User: The target is a bacterial UmuC domain-containing protein, possibly just one domain of it, and the design is a 67-residue minibinder.

Target: MFALIDCNNFYASCERVFQPHLNGKPLVILSNNDGCVIARSNEAKSLGIPMGAPAFKYKEIFQKNNVQIFSSNFTLYGDMSNRVMSIIARHVPEVEIYSIDEAFIKFSGFSEDEANKKCKEIINTVLKWTGIPVSIGLASTKSLAKVANRIAKKKLS

Starting binder: MGVSKEELLEMIEAAGSGEWERLRREQYEFWKERLGEEFERELGDLFKTPEETRAFLEVVLKAIERQ

Predicted complex (target, then binder):
Amino acid sequence: MFALIDCNNFYASCERVFQPHLNGKPLVILSNNDGCVIARSNEAKSLGIPMGAPAFKYKEIFQKNNVQIFSSNFTLYGDMSNRVMSIIARHVPEVEIYSIDEAFIKFSGFSEDEANKKCKEIINTVLKWTGIPVSIGLASTKSLAKVANRIAKKKLS
Amino acid sequence: MGVSKEELLEMIEAAGSGEWERLRREQYEFWKERLGEEFERELGDLFKTPEETRAFLEVVLKAIERQ
Repeated sequence: MFALIDCNNFYASCERVFQPHLNGKPLVILSNNDGCVIARSNEAKSLGIPMGAPAFKYKEIFQKNNVQIFSSNFTLYGDMSNRVMSIIARHVPEVEIYSIDEAFIKFSGFSEDEANKKCKEIINTVLKWTGIPVSIGLASTKSLAKVANRIAKKKLS
Repeated sequence: MGVSKEELLEMIEAAGSGEWERLRREQYEFWKERLGEEFERELGDLFKTPEETRAFLEVVLKAIERQ
């Protein structure tokens, strides 16, 4: 059994961890002070702000909708990634860090029920200790786990 | 995603039939649009054989049934 775990809207989630007044607000992260959107909260996605959007072209939308704008803070994101990955590594036999916000888990010797239970524990533990929401897709192959993770993030009807 | 349970069951049946090769490209494009283009590699692998396609569709079916 393989799982893919990834952090939901990772950069935006990191910015909210210590600023709870940002919960529920549209949030964008720019590549630099005046660059392009590199991350969006779900609220910002709902406003139609696309990934890669040049900030200057969307200035009126940002102002009209009170979008919270951050320059990227990769020191923060790296620190939070290390915290999340450390928690995951403590709870599973094998982890492969795939990116700053994604990891694959191999559940050698686990039944499907045992792997599901462990995944639920990891989601809850990561959220409790870091404030970072994560999604997990569990399947027989890495490709299917990646698909399962995408589906877990979306409503399918 | 805009797929009904009925549509999904039809795709699963097609994956197990002599029509799979004929419908493979159309179903691949259907899922690429819904999952996103970043999934092209994974979808390419999943649509190589009827067995892999069925396994993928069953993952989707389970997800729909849990909603």

What is the site like?

Reply: It is mostly helical, with the target's nonpolar L144, V147, A148 and I151 among charged residues such as E112, K146 and R150. Strand residues L138 and A139 and loop residue L156 also belong to it. All structures and outcomes here are computed predictions, untested by experiment.

User: The first step on the binder is E42H/D45F, in helix 3. What does it do?

Reply: The starting binder has no reliable placement on the target, so neither acidic residue has known contacts. The pair is a predicted loss. The placement stays uncertain, and the start remains the running best.

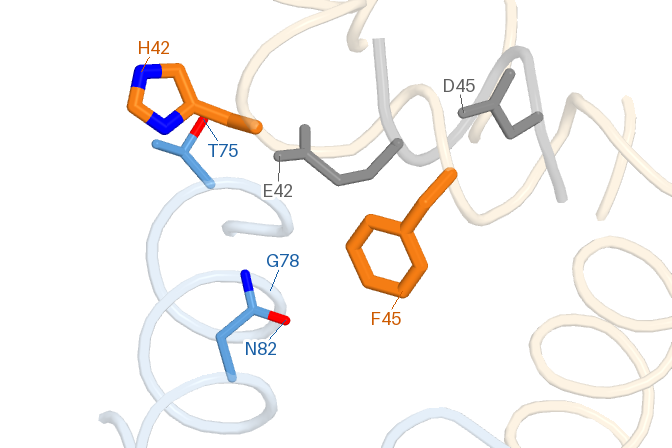
E42H/D45F near target T75, G78 and N82, with the old binder overlaid on the new pose: old side chains gray, new ones orange, target residues blue. Throughout, dashed lines are the polar contacts of just the one model drawn; the discussion ignores those that don't recur across predictions.

User: What about F56M, in helix 4?

Reply: F56 has no established partner. With a flexible methionine replacing its ring, the design is less likely to bind, by the model. No trustworthy interface emerges to explain why.

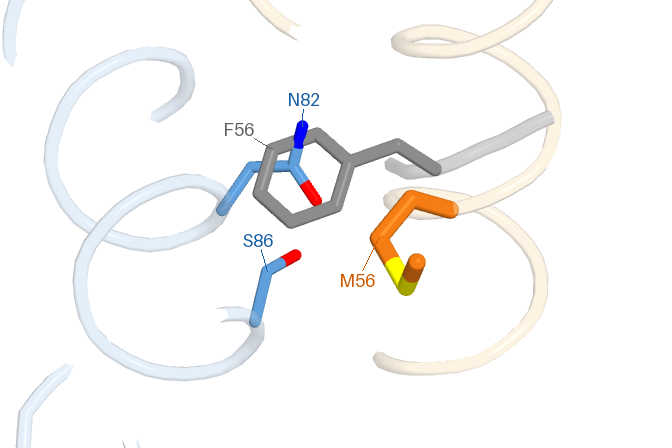
F56M near target N82 and S86, with the old binder overlaid on the new pose.

User: And L43F, in helix 3?

Reply: What L43 touches is unknown. The aromatic version is inferior by the score, and its position on the target is still unresolved.

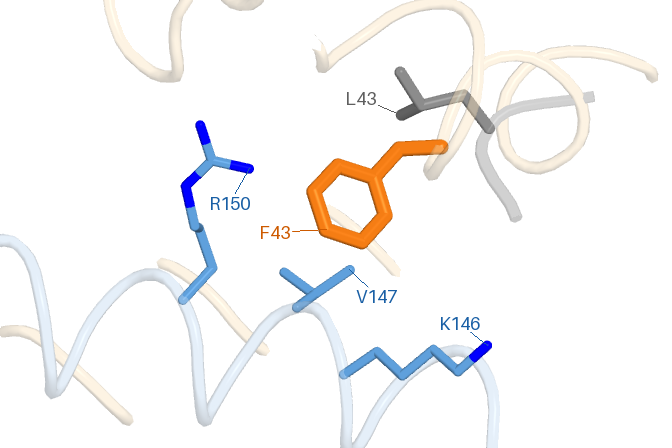
L43F beside target K146, V147 and R150.

User: How does Q27I fare, in helix 2?

Reply: Q27 has no assignable contacts either. Predicted affinity falls when this polar side chain turns hydrophobic, with no dependable structure to suggest a cause.

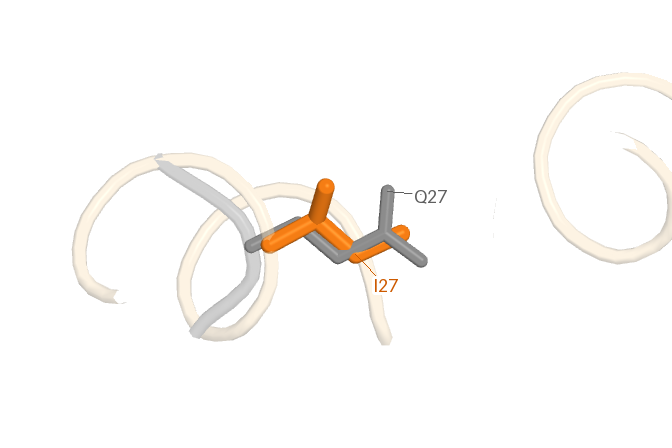
Q27I, with the old binder overlaid on the new pose and no target residue close enough to draw.

User: R34E reverses a charge in that helix. What happens?

Reply: R34 has no defined partner, and the swap is predicted to destabilize the complex. The binder remains unplaced, so no particular charge pair can be blamed.

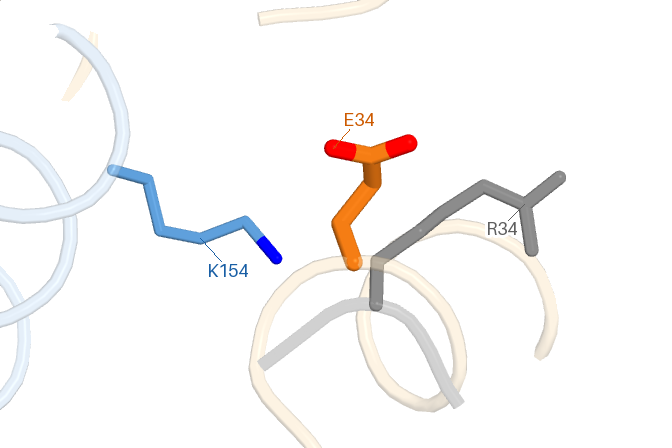
R34E beside target K154.

User: What about G2S, in the opening loop?

Reply: G2's contacts are unknown, and predicted affinity hardly moves with serine there. S2 grazes the target's S157, probably too lightly to matter. The swap is not kept.

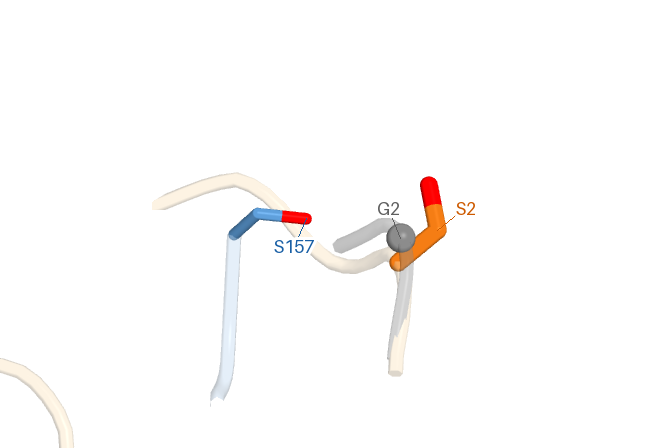
G2S beside target S157.

User: And E42Y/F56I, in helices 3 and 4?

Reply: Neither original residue can be matched to the target. Together the swaps are a predicted loss, and without a credible pose their effects cannot be separated.

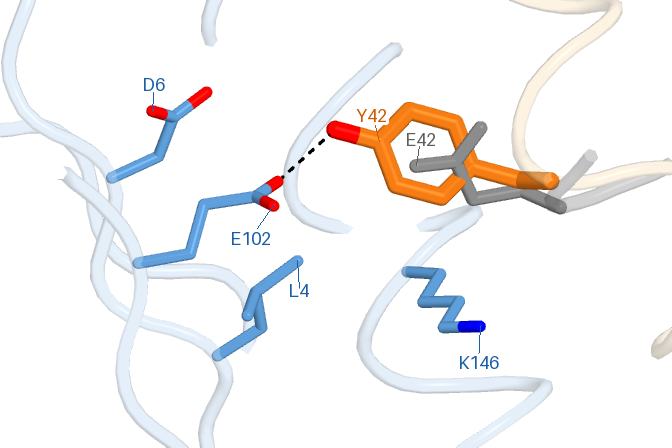
E42Y near target L4, D6, E102 and K146, with the old binder overlaid on the new pose.

User: What does E38F do, in the loop before helix 3?

Reply: E38 has no known contact. Trading its charge for a ring leaves the design inferior by the score, and the binder still finds no definite seat.

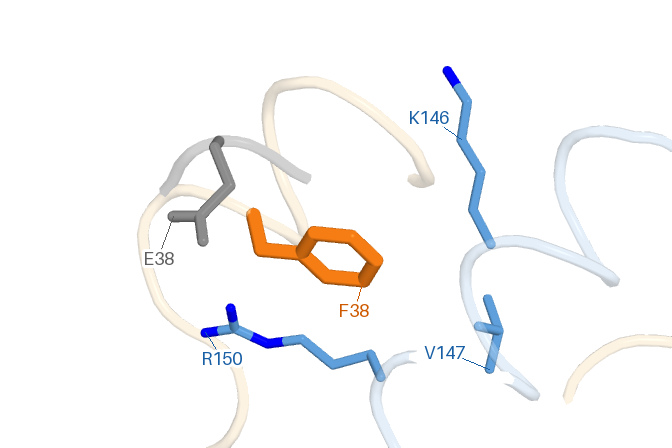
E38F beside target K146, V147 and R150.

User: How about V60M, in helix 4?

Reply: V60's partners are undetermined. The longer side chain makes the design less likely to bind, by the model, and the structure is too uncertain to say why.

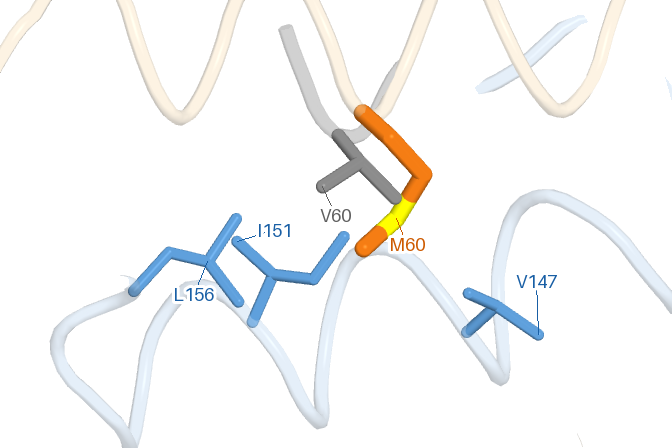
V60M beside target V147, I151 and L156.

User: And M1S/F39W, at the binder's first residue and in helix 3?

Reply: Neither old side chain has a reliable contact. Predicted affinity drops, the pose stays doubtful, and either swap could be responsible.

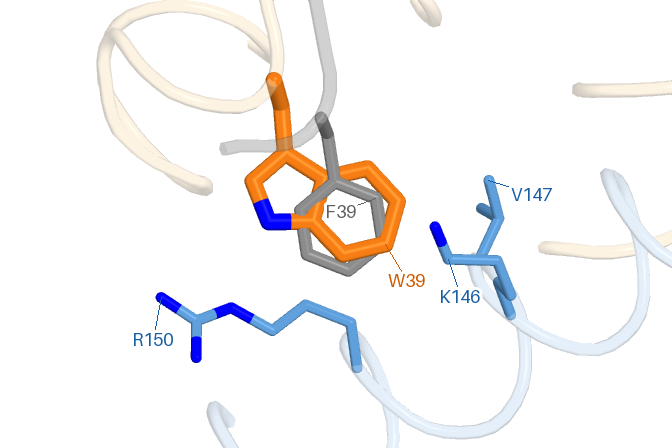
F39W beside target K146, V147 and R150.

User: What if that position takes F39N?

Reply: F39 is still without a known partner, and the small polar replacement is level by the score. It brings no convincing pose, so the start remains the running best.

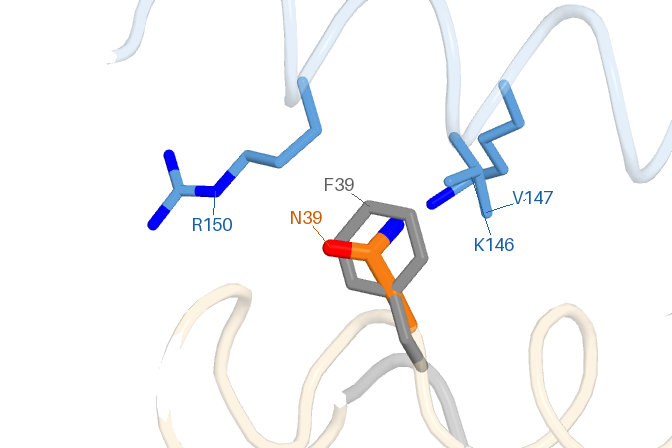
F39N beside target K146, V147 and R150.

User: What about E38D, in the loop?

Reply: E38, as before, has no assignable contact. This swap is a predicted gain and becomes the running best. D38 forms a salt bridge with the target's R150. Aspartate keeps the negative charge that phenylalanine removed, and its shorter reach may suit that arginine better than glutamate's.

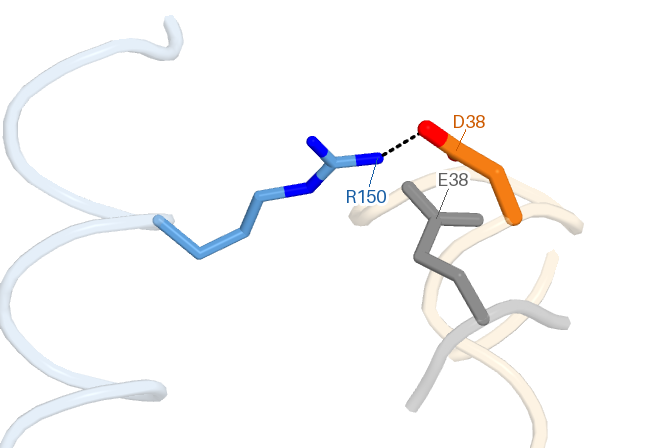
E38D beside target R150.

User: On that background, how does L43F/A63T fare?

Reply: L43 has no consistent target contact, while A63, in helix 4, rests on the target's I151. Predicted affinity rises sharply, and both swaps join E38D in the running best.

F43 lies against the target's K146, V147 and R150, and T63 reaches A148 as well as I151. The binder's L35 now meets I151, V59 meets A139, and E37 makes a backbone hydrogen bond to R150. The D38 salt bridge disappears, as do the contacts of the binder's F39 with V147 and R150.

The new ring seems to take over from F39, covering valine and the nonpolar stems of lysine and arginine, while threonine may fill more space than alanine. Neither swap earns the credit alone: L43F was a predicted loss on the starting binder, and A63T is untested by itself.

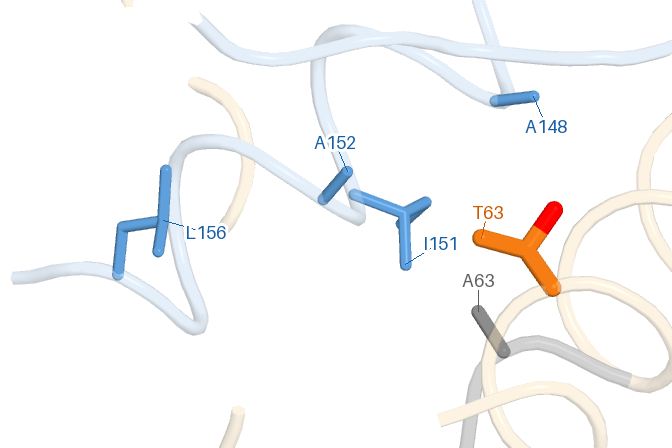
A63T beside target A148, I151, A152 and L156.

User: What does R25P do, in helix 2?

Reply: R25 makes no lasting contact with the target. The swap is predicted to stabilize the complex and is carried into the running best. P25 has no steady contact either, but the binder's R34 now leans on the target's L156. Proline tends to bend or break helices, so it may reposition helix 2, though the contacts do not establish that.

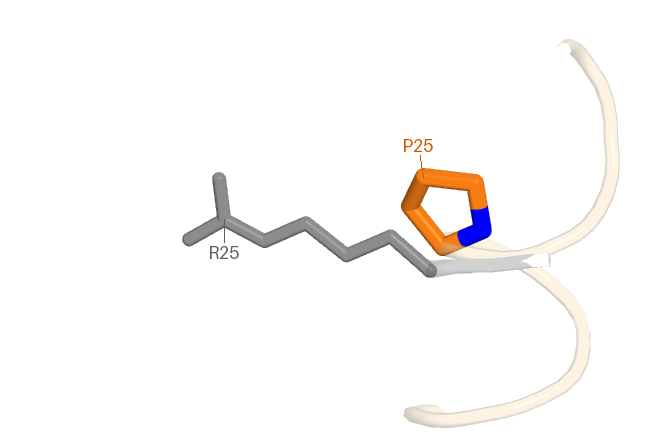
R25P, with no target residue close enough to draw.

User: And Q27I/V60A?

Reply: Q27 has no regular target partner, and V60 sits against the target's I151. The design is about as likely to bind, by the model, so the running best stands. I27 gains no steady contact and A60 only brushes I151. Meanwhile the binder's W31 meets I151, and its V3 lies against the target's L156 with a hydrogen bond between their backbones. These additions may offset the smaller side chain.

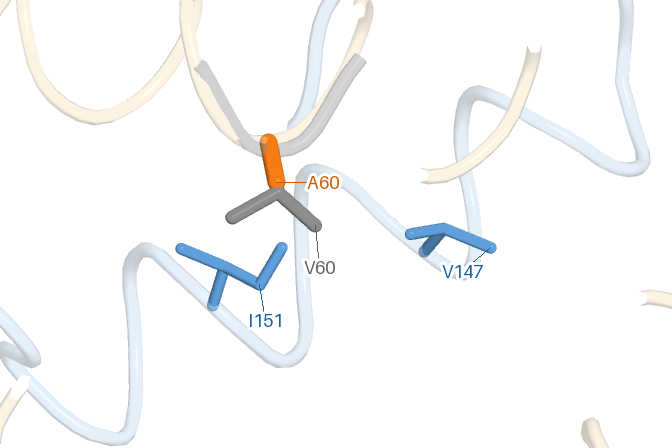
V60A beside target V147 and I151.

User: What about V60A alone?

Reply: Again the valine starts against the target's I151. Predicted affinity is essentially unchanged, and the swap is left out. A60 skims I151, while the W31 contact and V3 backbone bond reappear. Those two therefore do not need Q27I, and they may compensate for the lost bulk.

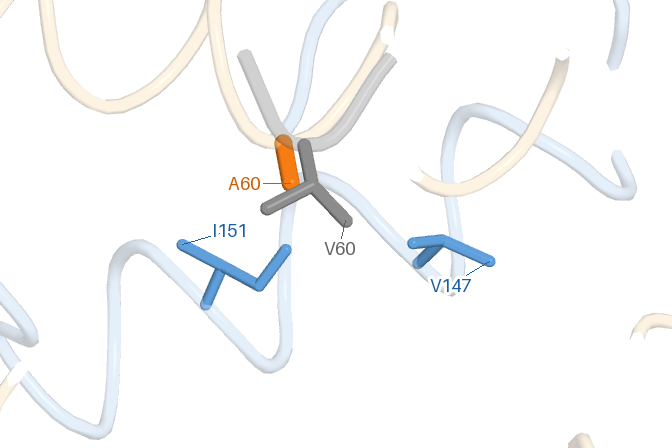
V60A, made alone, beside target V147 and I151.

User: How does A14I/T53R fare, in helices 1 and 4?

Reply: Neither A14 nor T53 consistently touches the target. The result is a large predicted loss, and the pair is discarded. The new side chains make no steady contact either, yet the interface shifts. The binder's E37 loses its bond to R150, A55 leaves L144, and V59 leaves V147. It gains a salt bridge from E42 to the target's K146 and a contact from Q67 to K155, apparently too little in exchange. The bulkier residues may disturb how the binder's helices fit together, but neither swap is isolated.

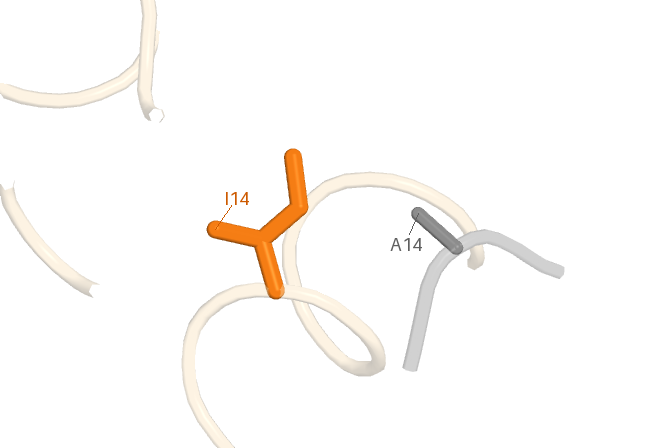
A14I, with the old binder overlaid on the new pose and no target residue close enough to draw.

User: And L23R, in helix 2?

Reply: L23 has no stable target contact, and the swap is neutral by the score. R23 finds no partner either, which probably explains the indifference. It is not adopted.

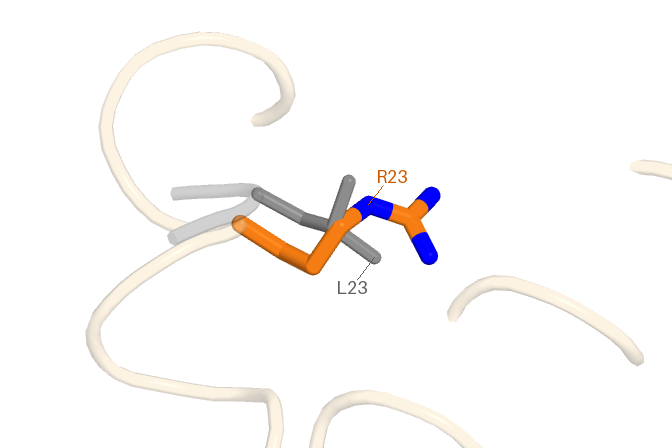
L23R, with no target residue close enough to draw.

User: Which design is best overall?

Reply: The one carrying R25P/E38D/L43F/A63T. It is far more likely to bind than the start, by the model, and its predicted interface is confident.

Final binder: MGVSKEELLEMIEAAGSGEWERLRPEQYEFWKERLGEDFEREFGDLFKTPEETRAFLEVVLKTIERQ

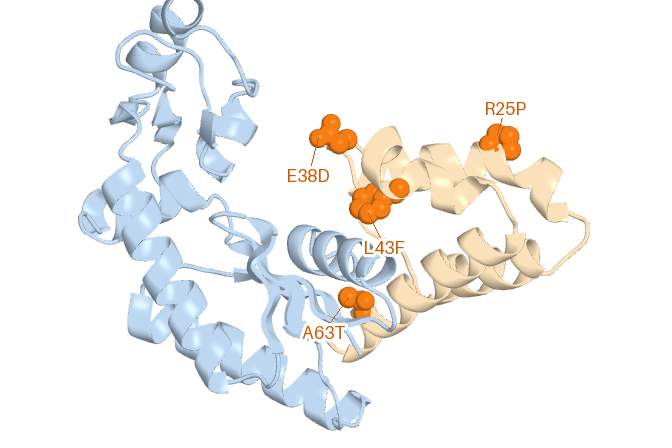
The whole final complex, with the target pale blue, the binder pale orange and side chains that differ from the start as orange spheres.

User: What does this target want from a binder?

Reply: The predictions favor nonpolar coverage of the target's L144, V147, A148 and I151, mostly from binder helix 4. A55 meets L144, F56 meets V147, and V59 spans A139, L144, V147 and A148. V60 and T63 cover I151, with T63 also on A148. Small or branched side chains fill most of these positions, and alanine is tolerated at 60. From helix 3, the aromatic F43 covers K146, V147 and R150, favored in the company of D38 and T63. The binder's I64 and R34 rest on L156.

Around this core, the predictions favor complementary charges and hydrogen bonds. The target's R150 takes a salt bridge from the acidic E42 and backbone hydrogen bonds from L35 and E37. Aspartate is favored at binder position 38, although its own salt bridge does not persist. The target's E112 pairs with the basic K62 and R66, and R66 also touches N116 and hydrogen bonds with K120 and L138.

The clearest thing to avoid is loosening the modelled contacts with L144, V147 and R150, as A14I/T53R does. Swaps that fared poorly before the binder had a definite pose are weaker warnings, as L43F shows. Positions without target contacts also deserve care, since changing them can move predicted affinity either way.